The target is methylated-DNA--protein-cysteine methyltransferase: MKKQNNQPWYFNTFATQACDVTLVGSDEGLHILHLETGEGKKDGFIIEQDWIEDNARFSDVKQQLIEYFSGSRQDFDLSTPLAPIGTPFQQSVWHALNQIQTGSTCRYMDIANQIHNPKAVRAVGAAIGKNPIPVIIPCHRVVGANGSLTGFAHGIPMKQTLLNLEGVSF

The starting nanobody, numbered sequentially rather than by an antibody scheme, is: QVQLQESGGGLVQAGGSLRLSCAASGSISSRYVMTWYRQAPGKQREWVATMFMRGRALYASSVEGRFTLSRDNAKNTVYLQMNSLKPEDTAVYYCNLAQSDDEYWGQGTQVTVSS

The two are predicted to dock like this:
């Protein structure tokens, strides 16, 4: 969905060793990272007709994702700003996700505590599932109370893959 | 639901080769992903390799270049060809099938690499 009277949105689609990836954003930065897995609640992603294909945009994100999915990179050092779109509550959850280091996991309650709203665990889970920039904003590092993977917006196989690439035993 | 049958484990000398198989049966989607893990005594289970659709494969750095995945879609079977085996590869190897929100595990097959 394109915002009214705003700058144009651009997209760049490329292959990685795990799946095809589409990056979408504007001059403000990256808005969407879509993993084309064919699984999960984000299956059926559609590139809007008024988005402009620009294969030179977000080139640092593209390169680092290719390296990540090849196993040669585990952390991101991007010059492209991240500009995920969401409510203030969603933004607080996504910011908390960024504190989880590569190779580590945490529980949904840990995120609720970090945003100082421990009674909001279900709402935290919903916000995690709405993360528009997975991998880079590490929603895959949140697991269930017993260590179960519990779900992922792009399907359990991709969540396993991200954790495996980061050396997490589960 | 889904049943996994592993085969191909055994005893082999260092430098040798083995081929593991994981055959899946039951209610299998067209988009399942198969993963090999291994666990040596006293160690945590570790990821070995993952086979995606369209023949894309990922390997842990410890096995890349020595292990190769392949898939027979008609048989719903994934193979792990293990070459240049080292004593450090000794472990129980488990296959895992994941689809949508489900995952399934095989019982494991022992691989022993003697020096």

Nothing here is measured at the bench; all structures and outcomes are computed.

Does the binder bind the target better with F52L/M53F/A57T/S100K?

Prediction: Yes, better. In CDR2, the smaller L52 keeps target A18 but leaves T161, F53 reaches target T37 where methionine had no lasting partner, and the T57 backbone hydrogen-bonds to target Q17. In CDR3, K100 gives up serine's hydrogen bonds to target E39 but retains the backbone bond with I156. The broader CDR2 contact may outweigh those losses, though no single edit can take the credit. This design becomes the incumbent, on which further edits are made.

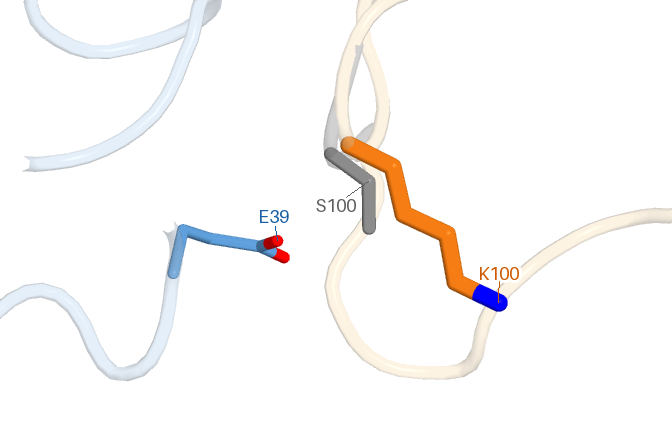
S100K beside target E39, with the old side chain gray, the new one orange and the target's residues blue. The close-ups each come from a single predicted structure, whose polar contacts are dashed; the text follows the consensus of the predictions, so the two can differ.

If you try L52Y/F53L, what outcome for binding do you anticipate?

Prediction: A large decline. In the incumbent, L52 rests against target A18 and F53 against target T37. The variant cannot be placed reliably, so its contacts are unknown. Since the starting design accommodates phenylalanine at 52, an aromatic ring there is unlikely to be the whole explanation.

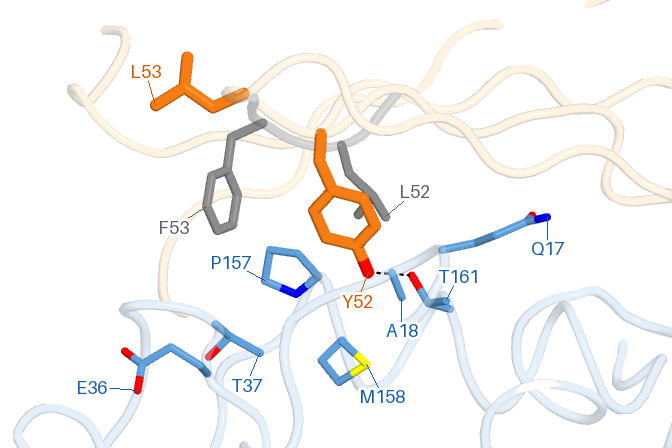
L52Y/F53L among target A18, T37, P157 and T161.

Does L52S/A98T favor binding or disfavor it?

Prediction: It strongly disfavors it. S52 trades nonpolar contact with target A18 for a hydrogen bond to D20, while T98 in CDR3 loses alanine's contact with target P157. The binder adopts a different pose. An exposed hydrogen bond competes with water and may be poor payment for the lost packing.

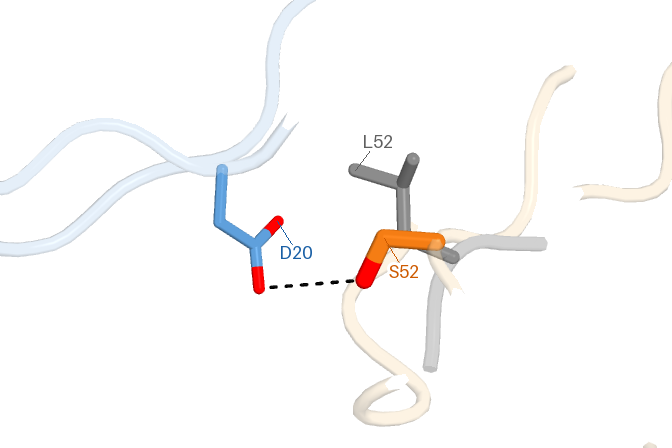
L52S beside target D20, with the old binder laid onto the new pose.

Would you label R56F/D101I a gain, a loss or neutral for binding?

Prediction: A large loss. R56 in CDR2 forms a salt bridge with target D20, hydrogen-bonds to the T16 backbone and lies along A18 and C19. Phenylalanine has neither the charge nor the donors, and only leans on target Q17. Binder R54 picks up the salt bridge, apparently without making up the difference. Position 101 grazes target I156 either way, so losing the arginine is the likelier cause.

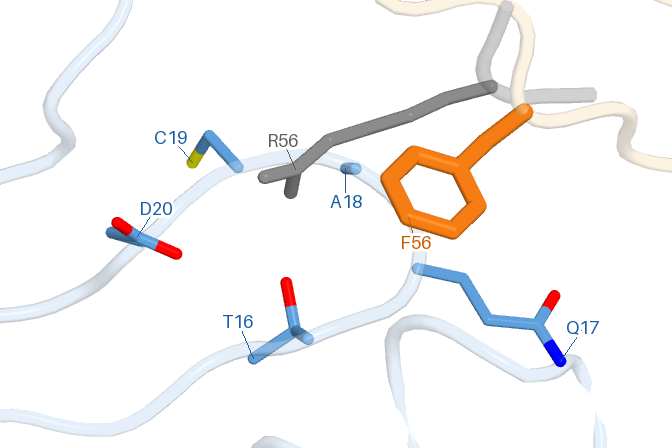
R56F beside the target stretch from T16 to D20.

Does the binder hold the target better with A98Q/D102V?

Prediction: No, much worse. A98 sits against P157 in a target helix, while D102 hardly reaches target I156. Glutamine may be too long for the space alanine fills, but the variant yields no trustworthy pose in which to check that.

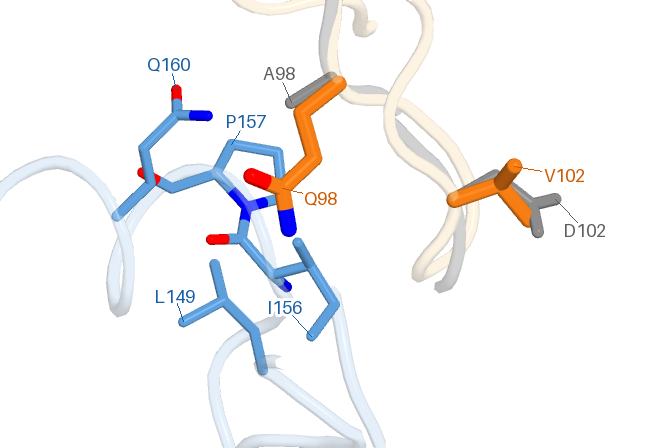
A98Q/D102V laid onto the earlier design's pose, near target I156, P157 and Q160.

What would you anticipate for binding from T50S/L58I?

Prediction: A decline. Both CDR2 edits are conservative. T50 only brushes target T161 and N164, and serine keeps just the latter. I58 preserves contact with target Q17 and adds L165, while binder R31 slips off target E39. These small changes do not clearly explain the result.

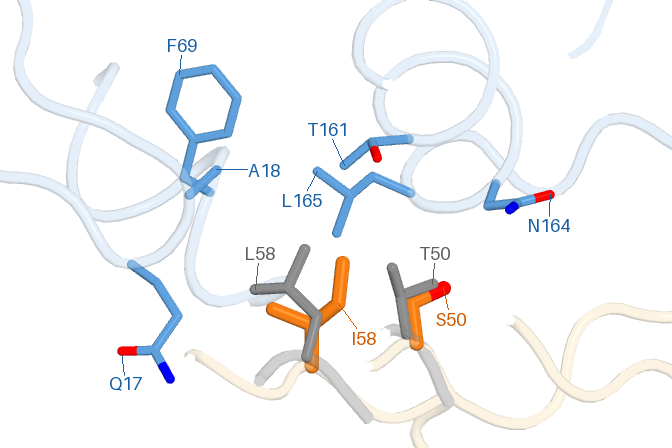
T50S/L58I with target Q17, T161, N164 and L165.

Is binding favored or disfavored by L52R/R56Y/L58W/K100R?

Prediction: Strongly disfavored. The edits remove the arginine that pairs with target D20, put a charge where L52 meets target A18, and add bulk where L58 meets target Q17. K100 bonds through its backbone, as arginine also could. The CDR2 edits are therefore the more natural suspects, although no dependable pose emerges.

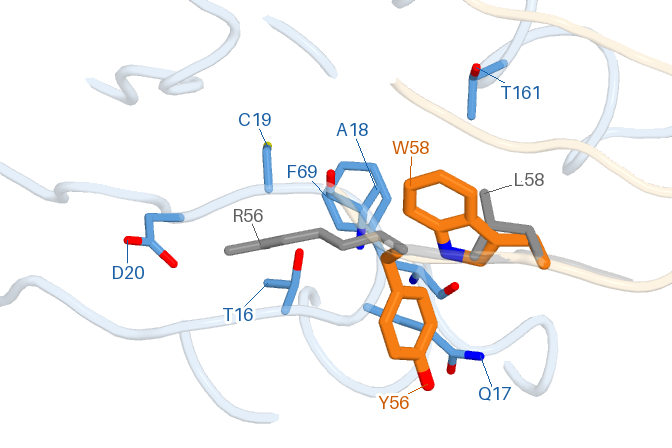
R56Y/L58W laid onto the earlier design's pose, near target Q17, A18, D20 and F69.

Is R31S/G55D a gain, a loss or neutral for binding?

Prediction: A gain. In CDR1, R31 lies across target G38 and E39 and hydrogen-bonds to the T37 backbone. Serine replaces all this with a hydrogen bond to target E39. A short side chain loses less freedom when held in place, which may suit this loop. Position 55 has no lasting target contact before or after, so any contribution from aspartate would be indirect. Both edits pass into the new incumbent.

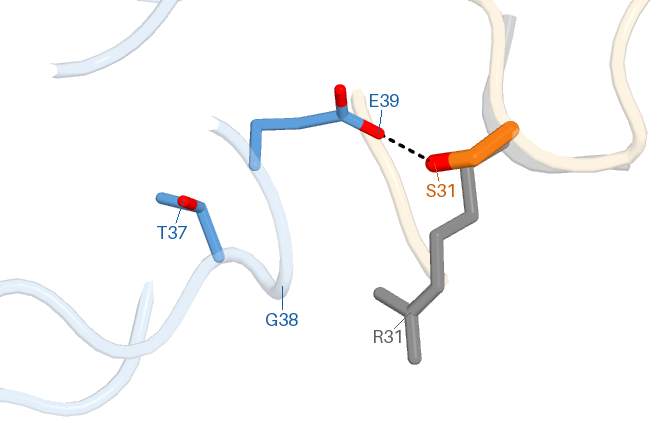
R31S beside target T37, G38 and E39.

Does the binder bind better with L52M/E103L?

Prediction: Yes, better. M52 lies against target A18 and T161, as leucine does in the incumbent. In CDR3, L103 surrenders glutamate's hydrogen bond to target Q160 but keeps I156 and adds L149, while framework Y37 gains a hydrogen bond to that same glutamine. Covering a hydrophobic patch with leucine instead of a charge plausibly helps, even as K100 loses its backbone bond to target I156. The edits are not tested separately, and the incumbent now carries both.

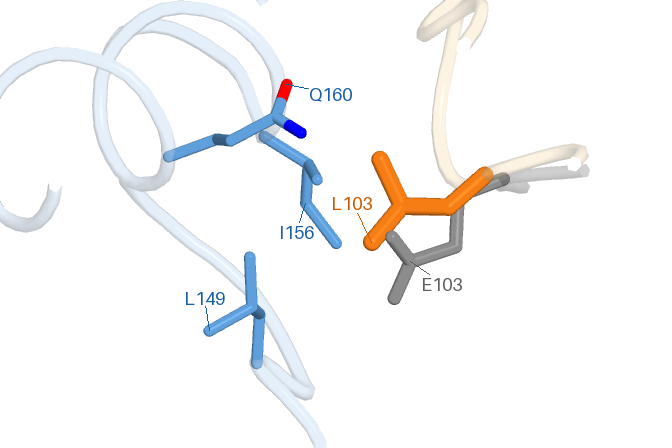
E103L with target L149, I156 and Q160.

If you try M52H/R56W/K100Y/D101V, what do you expect for binding?

Prediction: A large decline. The pose shifts, and new contacts do form: H52 hydrogen-bonds to target T161, W56 reaches target F69 and L165, and the Y100 backbone bonds to target E39 and I156. V101 stays peripheral. But the salt bridge from position 56 is gone, and framework Y37, Q44 and W47 lose packing against target N164, S169 and L165, respectively. The new contacts seem to come at the expense of more valuable ones.

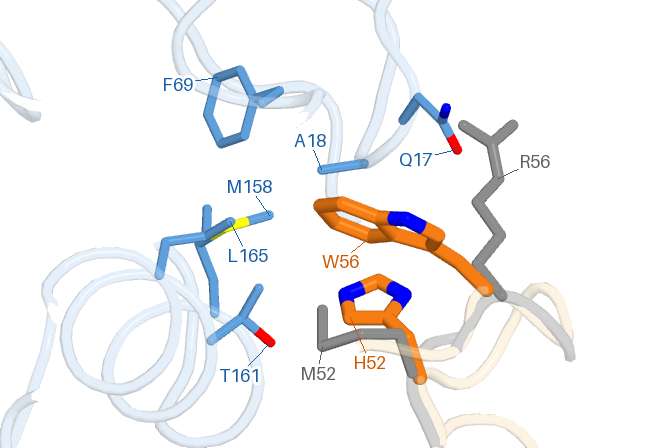
M52H/R56W near target Q17, F69, T161 and L165, with the old binder laid onto the new pose.

Does N96H/L103Y favor binding or disfavor it?

Prediction: It disfavors it. H96 in CDR3 keeps asparagine's hydrogen bond to target Q160. Y103 stays on target I156 but lets go of L149, suggesting that a flat ring with a polar tip fits this patch less well than leucine. Added hydrogen bonds from binder T35 and K100 do not rescue the design.

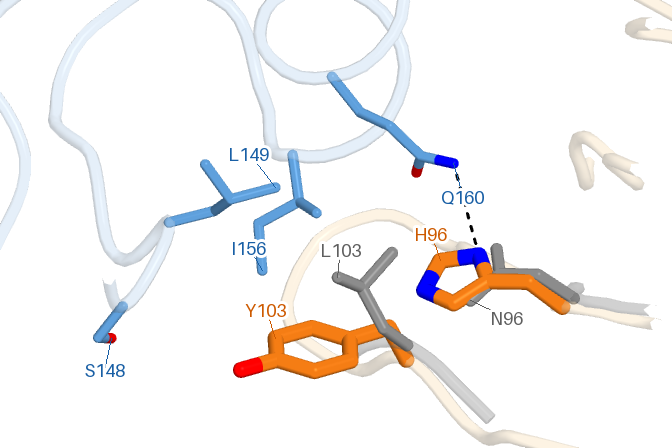
N96H/L103Y with target L149, I156 and Q160.

How would you label F53L/L58N/D101A/L103I for binding: gain, loss or neutral?

Prediction: A large loss. In the incumbent, F53 spans target T37, E39 and P157, whereas leucine reaches only T37. N58 hydrogen-bonds to target Q17 and the F69 backbone, but its neighbor T57 loses its own bond to that glutamine. I103 preserves leucine's contacts, and A101 remains marginal. The damage therefore probably lies in CDR2.

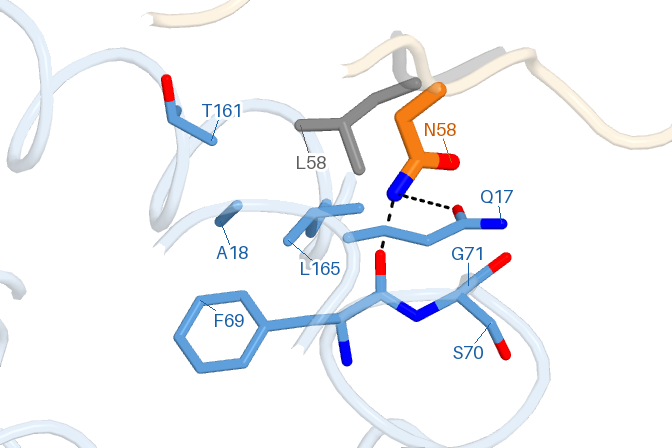
L58N among target Q17, F69 and L165.

Is the target bound better with V33Y/T50E/R56F/L58V?

Prediction: No, much worse. Y33 still meets target P157, V58 still meets target Q17, and E50 gains a hydrogen bond to target T161. F56 covers target Q17, A18 and C19 as arginine does, but without the salt bridge or the bonds to the backbone. That suggests covering this loop is not enough, although F53 also withdraws from target E39 and P157, which may add to the cost.

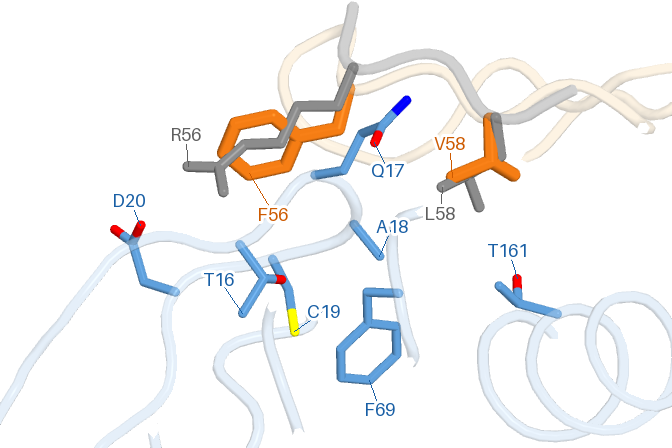
R56F/L58V beside target T16 through D20 and F69.

What outcome for binding do you anticipate with F53L/R56N?

Prediction: A decline. L53 only skims target T37 and leaves E39 and P157. N56 rests on target Q17 and hydrogen-bonds to its backbone, but it is short and neutral, and arginine's links to target T16, C19 and D20 disappear. Both edits shrink the reach of CDR2, and either could be responsible.

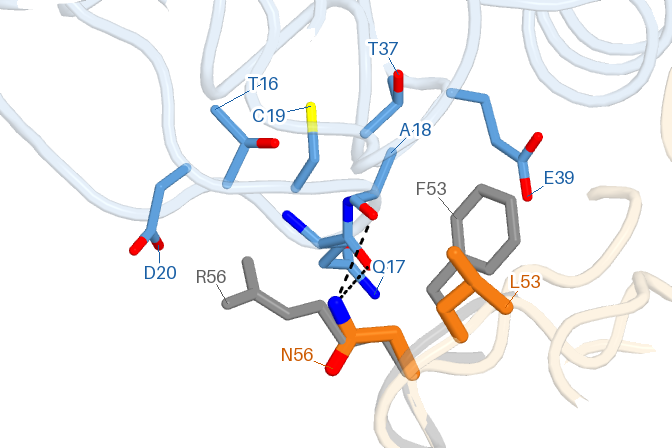
F53L/R56N with target Q17, D20, T37 and E39.

Does R56P/L58V/N96F/A98G work for binding or against it?

Prediction: Strongly against it. The model finds no convincing placement, so we can reason only from what is removed. Proline cannot pair with target D20, phenylalanine cannot replace the hydrogen bond to target Q160, and glycine lacks the methyl that meets target P157. Valine also shortens the side chain beside target Q17.

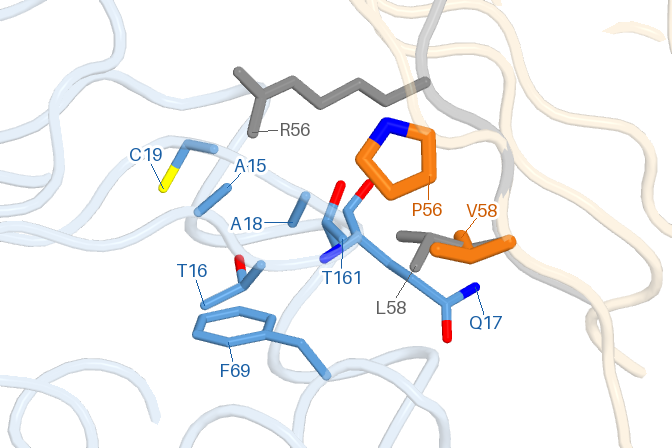
R56P/L58V laid onto the earlier design's pose, near target A15 through C19.

For binding, is V33S/R56N/N96T/D101V a gain, a loss or neutral?

Prediction: A loss. S33 in CDR1 retains little of valine's contact with target P157, and N56 again bonds to the target Q17 backbone while forfeiting the salt bridge. T96 keeps the bond to target Q160, and V101 changes little. Elsewhere, M52 parts from target A18 and L103 from target I156, so looser hydrophobic packing may compound the loss of arginine.

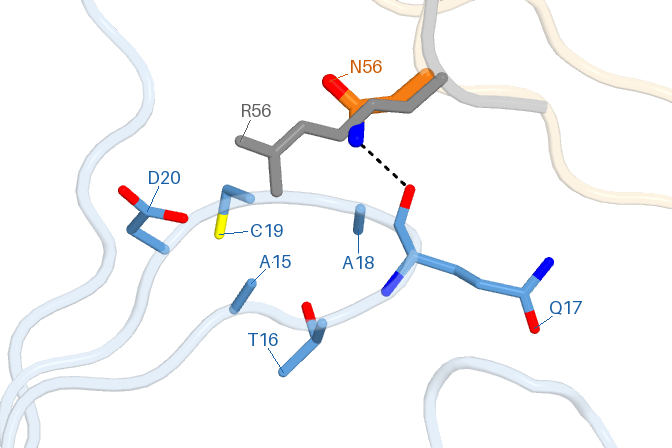
R56N beside target A15 through D20.

Does the binder bind the target better with F53Y/R56N/T57V/N96D?

Prediction: No, worse. Y53 keeps target T37 but loses E39 and P157, perhaps because its hydroxyl forces the ring to move. N56 contacts only target Q17, and V57 loses its backbone bond to that residue. D96 still bonds to target Q160, while S31 lets go of target E39. With so many changes, the cause cannot be pinned on one edit.

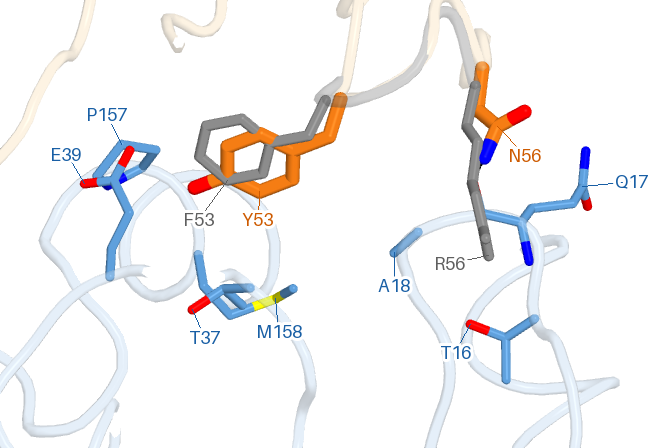
F53Y/R56N with target Q17, T37, E39 and P157.

The best design overall is the incumbent formed by adding L52M/E103L. It differs from the start by R31S/F52M/M53F/G55D/A57T/S100K/E103L and is predicted to bind far better, with a confidently modelled interface.

Its sequence is: QVQLQESGGGLVQAGGSLRLSCAASGSISSSYVMTWYRQAPGKQREWVATMMFRDRTLYASSVEGRFTLSRDNAKNTVYLQMNSLKPEDTAVYYCNLAQKDDLYWGQGTQVTVSS

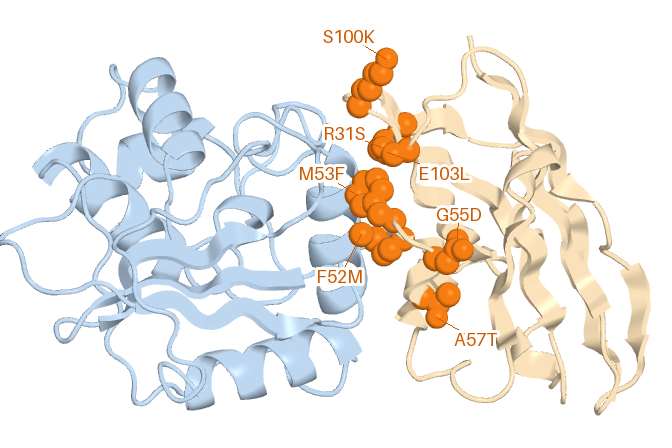
The whole final complex, with the target pale blue, the binder pale orange and the side chains that differ from the start as orange spheres.

What, then, does this target want from a binder? Because the edits always come in groups, each preference is an inference. Along target T16 to D20, the predictions favor binder R56, whose stem lies on the loop while its charged tip bonds to the backbone and the aspartate. Binder T57 and L58 support it at target Q17.

They also favor well-fitted nonpolar side chains: methionine or leucine at 52 against target A18 and T161, phenylalanine at 53 across target T37, E39 and P157, and leucine at 103 over target L149 and I156. Compact V33 and A98 suit target P157.

Among polar contacts, they favor S31 facing target E39 and a hydrogen-bonding residue such as N96 facing target Q160. Framework Y37, Q44, R45 and W47 hold the target from Q160 to F170 in the model, though no edit tests them.

The predictions argue against replacing R56, since every design that does so fares worse, and far worse when an aromatic residue or proline takes its place. They also disfavor designs with polar or charged residues at 52, leucine or tyrosine at 53, or substitutes for L58 or A98, even when new hydrogen bonds appear in exchange.